User: How does this nanobody sit on its target, a bacterial DUF1064 domain-containing protein?
Target: MIALKPSMRMRALGRLKQGERNKTEIAYEDDVLKPAMQAGEVLWYAFEPWKIRIGKNCFYTPDYAVLSRNGQLECHEVKGHPRIFMDDAKVKVRAASAVMPFRFLVAFPIPKNEGGGWRTVEY
Starting nanobody: QVQLVESGGGLVQAGGSLRLSCAASGFTVSRQLMAWYRQAPGKEREWVAAIPPGDGDTKYADSVKGRFTISRDNAKNTVYLQMNSLKPEDTAVYYCYVVLDRPYWGQGTQVTVSA

Co-folded model of the target and the binder:
Amino acid sequence: MIALKPSMRMRALGRLKQGERNKTEIAYEDDVLKPAMQAGEVLWYAFEPWKIRIGKNCFYTPDYAVLSRNGQLECHEVKGHPRIFMDDAKVKVRAASAVMPFRFLVAFPIPKNEGGGWRTVEY
Amino acid sequence: QVQLVESGGGLVQAGGSLRLSCAASGFTVSRQLMAWYRQAPGKEREWVAAIPPGDGDTKYADSVKGRFTISRDNAKNTVYLQMNSLKPEDTAVYYCYVVLDRPYWGQGTQVTVSA
């Protein structure tokens, strides 16, 4: 289990403008997506390019859409802590995964004192 | 209402060329990742090519690199797949694809490459 620093929680207070990446999303893009593109494992990605319908008046906007090397489309959700990935957000990811042909990944940073990097869970 | 209509398929000899078209309505193709997939009889549908929105670089499956070119004409709201040096293994139904509020597929256009 990965514990978040208090400073990561402070960004959740709604200080970001709509459509703006938070610090955790910027870190994921810099640490994971950009290097994967340089390595040729990711062909394309975009921040919040899709608004997926998962029910009547119910939508889910994944943090990233990703086109992988083999043509697989993926949705990546980036959360600063597993605790922040609460029941309502998890329900939306599961609902989207049940009706869409994409891989759905949720990514969490690993604290530096526990080795750093990122952990992902597929839904 | 979102609609994708493929055309341009047909019968062609190995080594020949075809140009497929995907006329789109209900959204702007230049603002979306657009893709071509294909499905041969008895096979799973496989990705062929993609054109990202805006100025993004086109992407291709290894099996078609150097032979196929994806492009778009924003004025006509149409995506193309130029297929050169066709081989019998390119025989398939070709589908245009976009993700908006959900995935959308065209009806498909048959490409048959004879030896």
């Amino acid at each position: 289990m990965i514990a978040l620093k208090p400073s990561m929680r402070m960004r959740a207070l709604g200080r970001l403008k709509q459509g703006e990446r938070n610090k955790t999303e910027i870190a994921y893009e810099d640490d994971v997506l950009k290097p994967a593109m340089q390595a040729g494992e990711v062909l394309w990605y975009a921040f919040e390019p899709w608004k997926i319908r998962i029910g009547k008046n119910c939508f889910y906007t994944p943090d990233y859409a990703v086109l992988s090397r083999n043509g697989q489309l993926e949705c990546h959700e980036v959360k600063g802590h597993p605790r922040i990935f609460m029941d309502d957000a998890k329900v939306k990811v599961r609902a989207a995964s049940a009706v869409m042909p994409f891989r759905f990944l949720v990514a969490f940073p690993i604290p530096k004192n526990e080795g750093g990097g990122w952990r992902t869970v597929e839904y | 209402q979102v609609q994708l209509v493929e055309s341009g398929g047909g019968l062609v000899q190995a080594g020949g060329s075809l140009r497929l078209s995907c006329a789109a309505s209900g959204f702007t193709v230049s603002r979306q990742l657009m893709a071509w997939y294909r499905q041969a009889p008895g096979k799973e549908r496989e990705w062929v090519a993609a054109i990202p929105p805006g100025d993004g670089d086109t992407k291709y499956a290894d099996s078609v690199k150097g032979r196929f070119t994806i492009s778009r004409d924003n004025a006509k709201n149409t995506v193309y797949l130029q297929m050169n040096s066709l081989k019998p293994e390119d025989t398939a139904v070709y589908y245009c694809y976009v993700v908006l509020d959900r995935p959308y597929w065209g009806q498909g256009t048959q490409v048959t490459v004879s030896a």

Advisor: Its CDR1 and CDR2 gather around the target's Trp44 and Leu43, its framework meets Gly71, and CDR3 reaches Trp50, Arg53 and the Met100 to Phe102 loop. Numbering runs sequentially along each chain, without an antibody scheme. All structures and binding outcomes here are computed, not measured. Each candidate is built on the baseline, the best design so far, and compared with it.

User: The binder's Tyr97, in CDR3, rests against the target's Leu73. What does Tyr97Pro do?

Advisor: The modelled interaction stays about level, so the baseline stands. Proline makes no lasting target contact, and the binder's Lys59 loses its hydrogen bond to the target's Leu43 backbone. Neither that bond nor the tyrosine seems essential here.

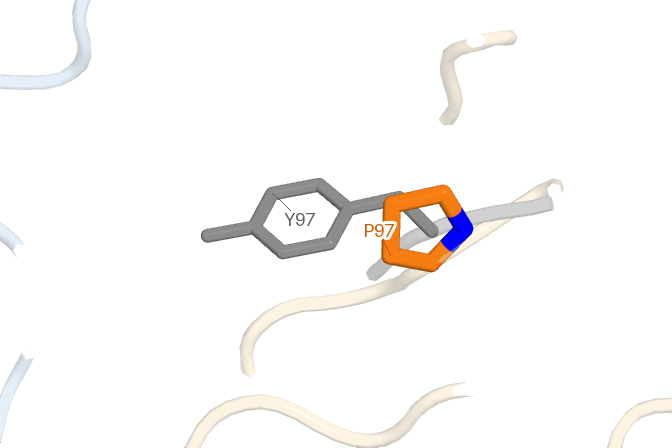
Tyr97Pro, with the old binder overlaid on the new pose and no target residue near enough to draw; close-ups show old side chains gray, new ones orange and target residues blue. These views use one predicted model apiece and draw its polar contacts as dashes; a bond that most other predictions lack is treated as absent in the text.

User: What about Tyr97Val with Leu100Tyr? The binder's Leu100 only grazes the target's Trp50 and Lys51.

Advisor: The modelled interaction gets much weaker, and no reliable pose emerges. Since position 97 tolerates proline, the bulky new tyrosine is the likelier cause, though it isn't tested alone.

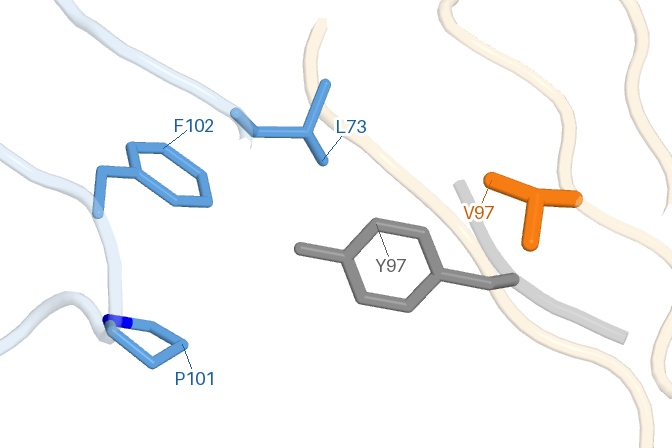
Tyr97Val with the target's Leu73, Pro101 and Phe102.

User: Lys59 in CDR2 hydrogen-bonds to the target's Leu43 backbone and lies against Leu43 and Leu67. How does Lys59Ala fare?

Advisor: It weakens the predicted interaction sharply, leaving the binder's placement uncertain. Lysine offers a long hydrocarbon stem as well as a charged tip, and alanine probably cannot replace its reach toward those leucines.

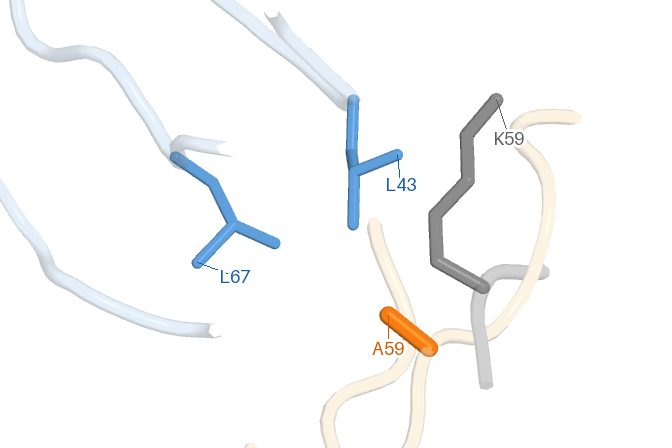
Lys59Ala with the target's Leu43 and Leu67.

User: And Pro52Met, where the CDR2 proline sits against the target's Trp44?

Advisor: The computed interaction is far weaker. Methionine still touches Trp44, so the contacts don't explain the drop. A long, flexible side chain may fit this spot poorly.

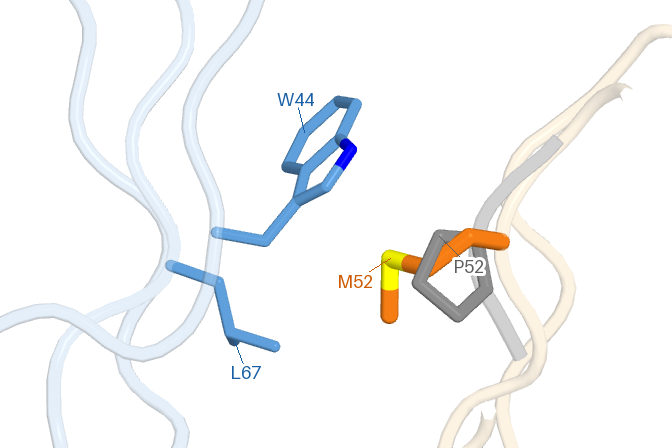
Pro52Met with the target's Trp44 and Leu67.

User: The binder's Pro53 also touches the target's Trp44, while Asp101 in CDR3 holds the target's Arg53 by a salt bridge and a backbone-to-backbone hydrogen bond. What comes of Pro53Tyr with Asp101Tyr?

Advisor: A large fall in modelled strength, with no dependable pose. Tyrosine cannot supply the negative charge that pairs with arginine, but either swap could be responsible.

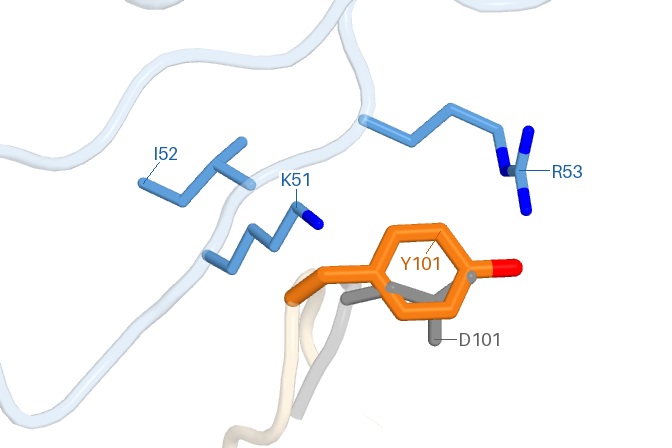
Asp101Tyr, overlaid on the earlier pose, with the target's Lys51, Ile52 and Arg53.

User: What if that proline beside the target's Trp44 changes alone, as Pro53Thr?

Advisor: The modelled interaction gets weaker. Threonine has no steady hold on the target, although the binder's Trp47 gains contact with the target's Leu67. Proline's ring probably suits the flat tryptophan surface and helps shape CDR2.

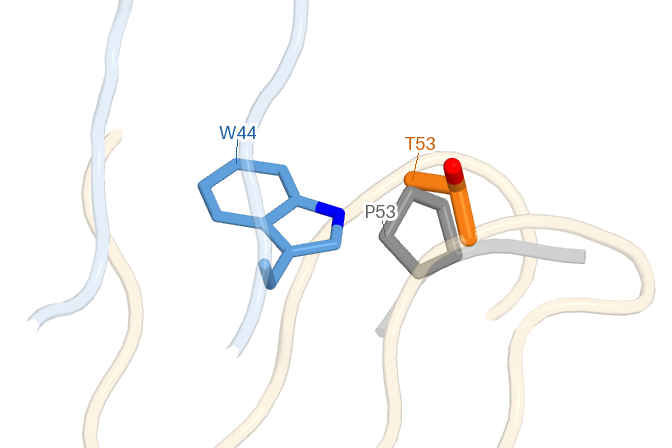
Pro53Thr with the target's Trp44.

User: The binder's Val99 nestles against the target's Trp50 and Phe102. How does Val99Trp do together with Asp101Trp, which replaces the partner of the target's Arg53?

Advisor: Predicted binding gets much weaker, and the model cannot place the binder convincingly. Crowding at position 99 and loss of the charge pair are both plausible causes.

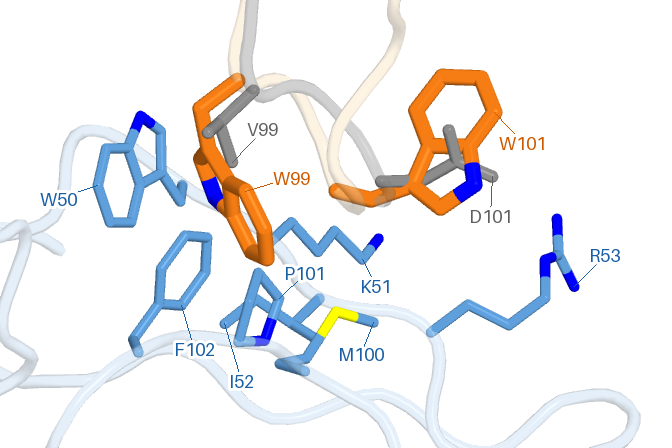
Val99Trp and Asp101Trp, overlaid on the earlier pose, with target residues including Trp50, Arg53 and Phe102.

User: What does Tyr97Ala do to the binder's contact with the target's Leu73?

Advisor: Modelled strength hardly moves, and the baseline is kept. Alanine makes no consistent target contact, while the binder's Pro103 picks up the target's Phe102. As with proline, the tyrosine ring appears dispensable.

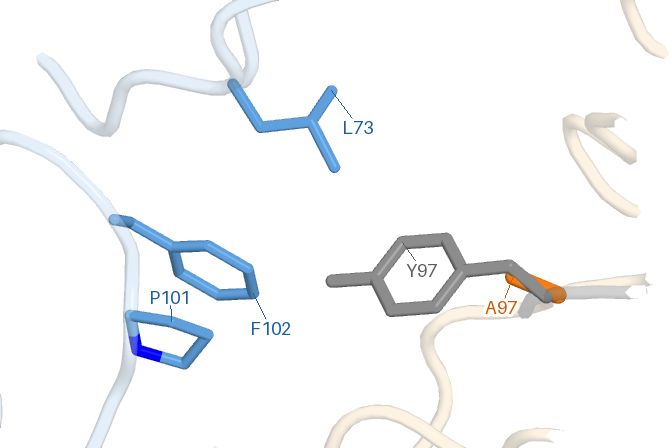
Tyr97Ala with the target's Leu73, Pro101 and Phe102.

User: And Val99Pro alone, at the binder position touching the target's Trp50 and Phe102?

Advisor: The computed interaction weakens greatly, with no trustworthy pose. Proline is near valine in size but restricts the backbone and lacks an amide hydrogen. Valine probably provides both a snug fit and a suitable CDR3 shape.

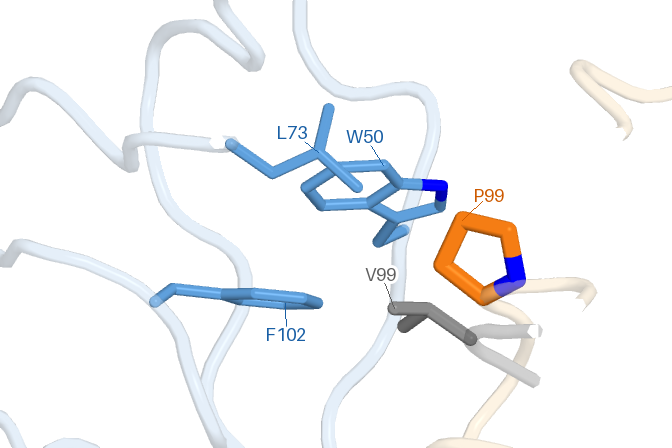
Val99Pro with the target's Trp50, Leu73 and Phe102.

User: Take Pro52Ile with Pro103Ala. The first proline meets the target's Trp44, and the second, in CDR3, its Met100 and Pro101.

Advisor: The predicted interaction is about unchanged, so neither swap is kept. Isoleucine retains Trp44, alanine retains only Pro101, and the binder's Trp47 gains the target's Asn70. Position 52 may accept a compact, branched side chain more readily than methionine, though the two swaps could offset each other.

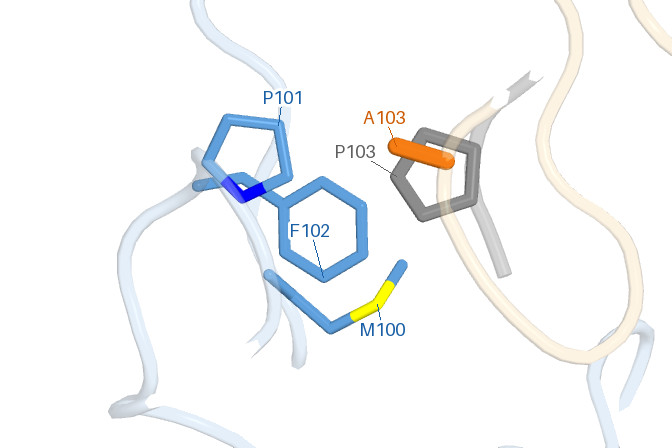
Pro103Ala with the target's Met100, Pro101 and Phe102.

User: What about Pro103Leu, at that same binder position beside the target's Met100 and Pro101?

Advisor: The modelled interaction gets stronger, and this candidate becomes the baseline. Leucine touches Pro101 but no longer Met100, so the contacts alone don't account for the gain. It may fit this hydrophobic loop better or let CDR3 settle more freely.

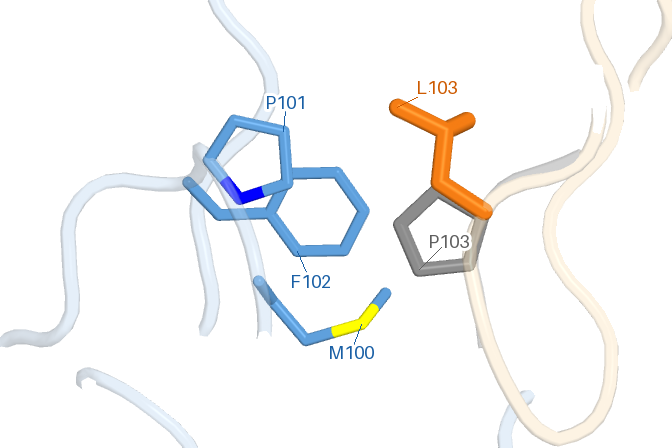
Pro103Leu, with the old binder overlaid on the new pose, beside the target's Met100, Pro101 and Phe102.

User: In CDR2, Ala50 just brushes the target's Leu67 and Gly54 has no regular partner. What follows from Ala50Val with Gly54Arg?

Advisor: The pair makes the predicted interaction much weaker. Valine now presses on Leu67, arginine finds no stable partner, and the binder's Lys59 loses its hydrogen bond to the target's Leu43. That bond also goes with Tyr97Pro at little cost, so crowding or a distorted CDR2 turn may matter more.

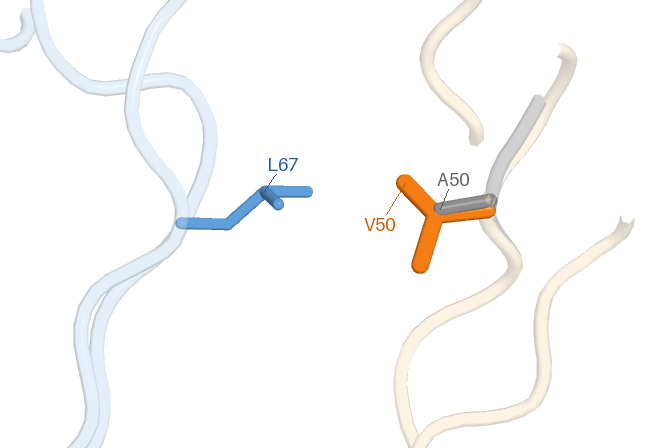
Ala50Val with the target's Leu67.

User: In this baseline, the binder's Lys59 touches the target's Leu43 and hydrogen-bonds to its backbone. How does Lys59Ala fare here?

Advisor: The modelled interaction weakens, though less severely than before. Alanine still touches Leu43 but cannot make the hydrogen bond. Both results suggest that lysine's length and polar tip together are useful.

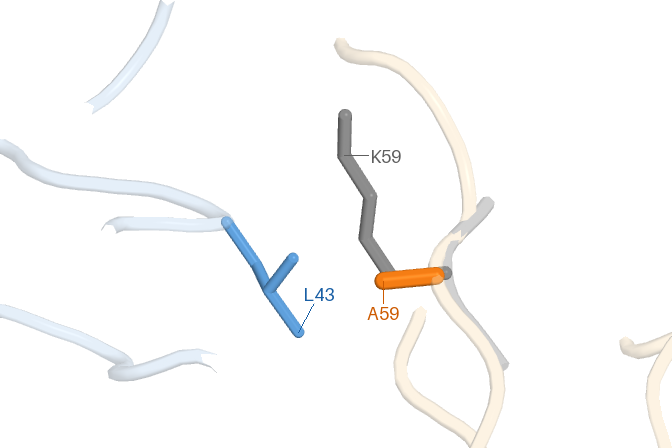
Lys59Ala with the target's Leu43.

User: And Gly56Asn with Val99Glu? The CDR2 glycine has no steady contact, and the valine lies against the target's Trp50 and Phe102.

Advisor: Computed strength drops steeply, and no clear pose is found. Burying a charge among aromatic rings is probably costly, although the glycine swap may contribute.

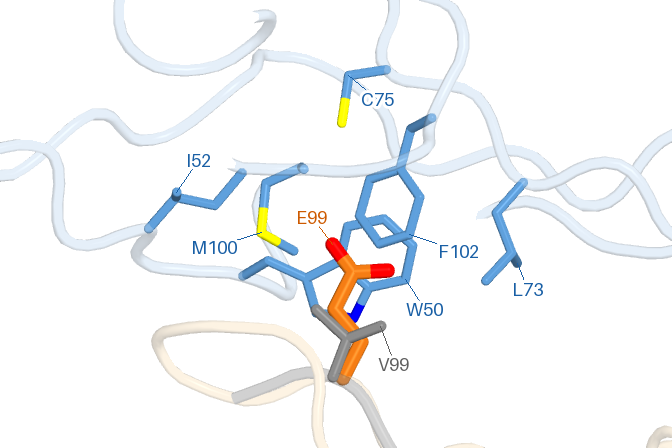
Val99Glu, overlaid on the earlier pose, with target residues including Trp50, Leu73 and Phe102.

User: Leu33 in CDR1 touches the target's Trp44, while Asp55 in CDR2 has no lasting contact. What do Leu33Phe and Asp55Glu do?

Advisor: Together they make the modelled interaction stronger, and both enter the baseline. Phenylalanine reaches the target's Trp44, Trp50, Leu67 and Leu73, while glutamate remains without a steady partner. The binder's Asp101 now also packs against the target's Arg53, and the binder's Arg102 hydrogen-bonds to the Arg53 backbone and touches the target's Val99. A ring filling a hydrophobic patch is the likely explanation, but neither swap is tested separately.

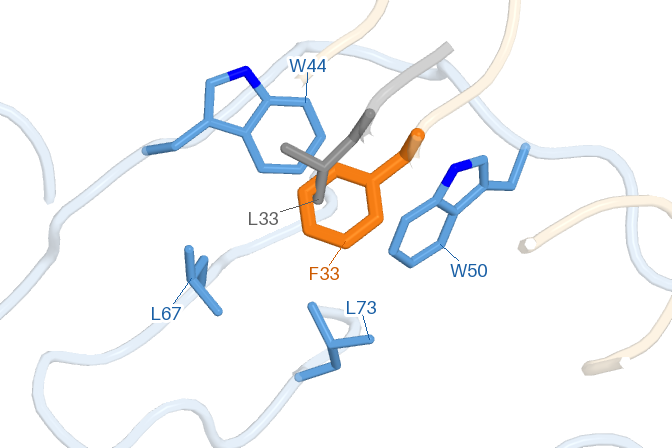
Leu33Phe with the target's Trp44, Trp50, Leu67 and Leu73.

User: What about Pro52Trp with Asp101Gln? The proline meets the target's Trp44, and the aspartate holds its Arg53 through packing, a salt bridge and backbone bonding.

Advisor: The predicted interaction becomes far weaker, and the pose is unreliable. Tryptophan may be too large for position 52, and glutamine removes the charge, so the cause can't be assigned.

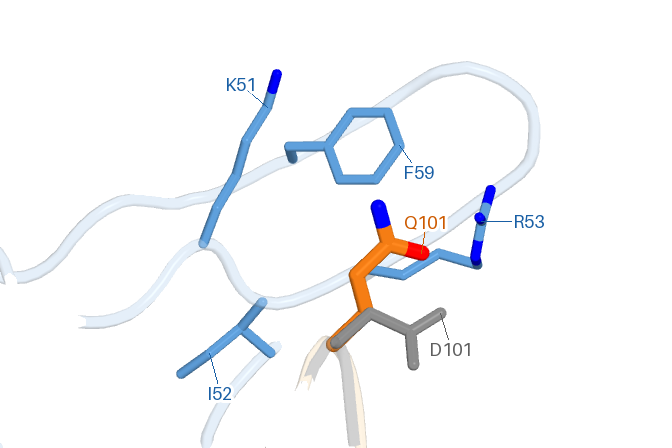
Asp101Gln, overlaid on the earlier pose, with the target's Lys51, Ile52, Arg53 and Phe59.

User: Which design comes out best overall?

Advisor: The one carrying Leu33Phe, Asp55Glu and Pro103Leu. Its modelled interaction is much stronger than the starting design's, and its interface is predicted with confidence.
Final nanobody: QVQLVESGGGLVQAGGSLRLSCAASGFTVSRQFMAWYRQAPGKEREWVAAIPPGEGDTKYADSVKGRFTISRDNAKNTVYLQMNSLKPEDTAVYYCYVVLDRLYWGQGTQVTVSA

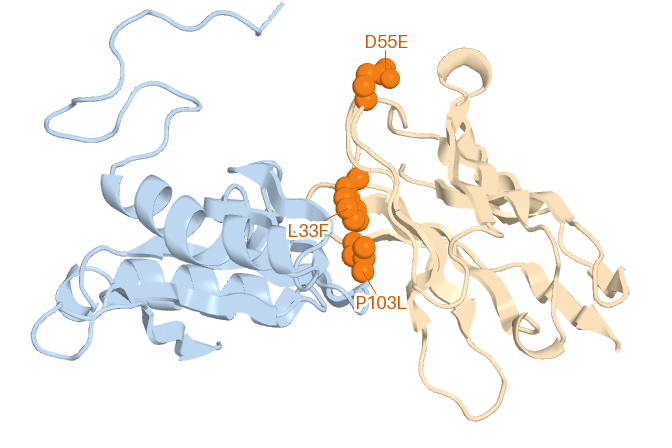
The final complex, with the target pale blue, the binder pale orange and the changed side chains as orange spheres.

User: So what does this target want from a binder?

Advisor: The predictions favor close hydrophobic packing bordered by polar anchors. On the binder, that means an aromatic ring at 33 for the patch around the target's Trp44 and Trp50, compact residues at 52 and 53 (preferably proline at 53), valine at 99 against the target's Trp50 and Phe102, and leucine at 103 beside its Pro101 and Phe102.

For anchors, they favor the binder's Lys59 at the target's Leu43, and Asp101 and Arg102 at the target's Arg53, though the aspartate is only ever swapped alongside another residue and the arginine never is. The framework adds contacts that no swap tests: Tyr37 bonds to the target's Gly71 backbone, Trp47 covers its Leu43, Leu67 and Gly71, and Asp62 pairs with its Arg69.

Binder position 97 looks tolerant. The predictions argue against shortening Lys59, long or bulky residues at 52, and proline at 99. Less certainly, because the swaps come in pairs, they discourage bulk or charge at 99 and removing the negative charge at 101.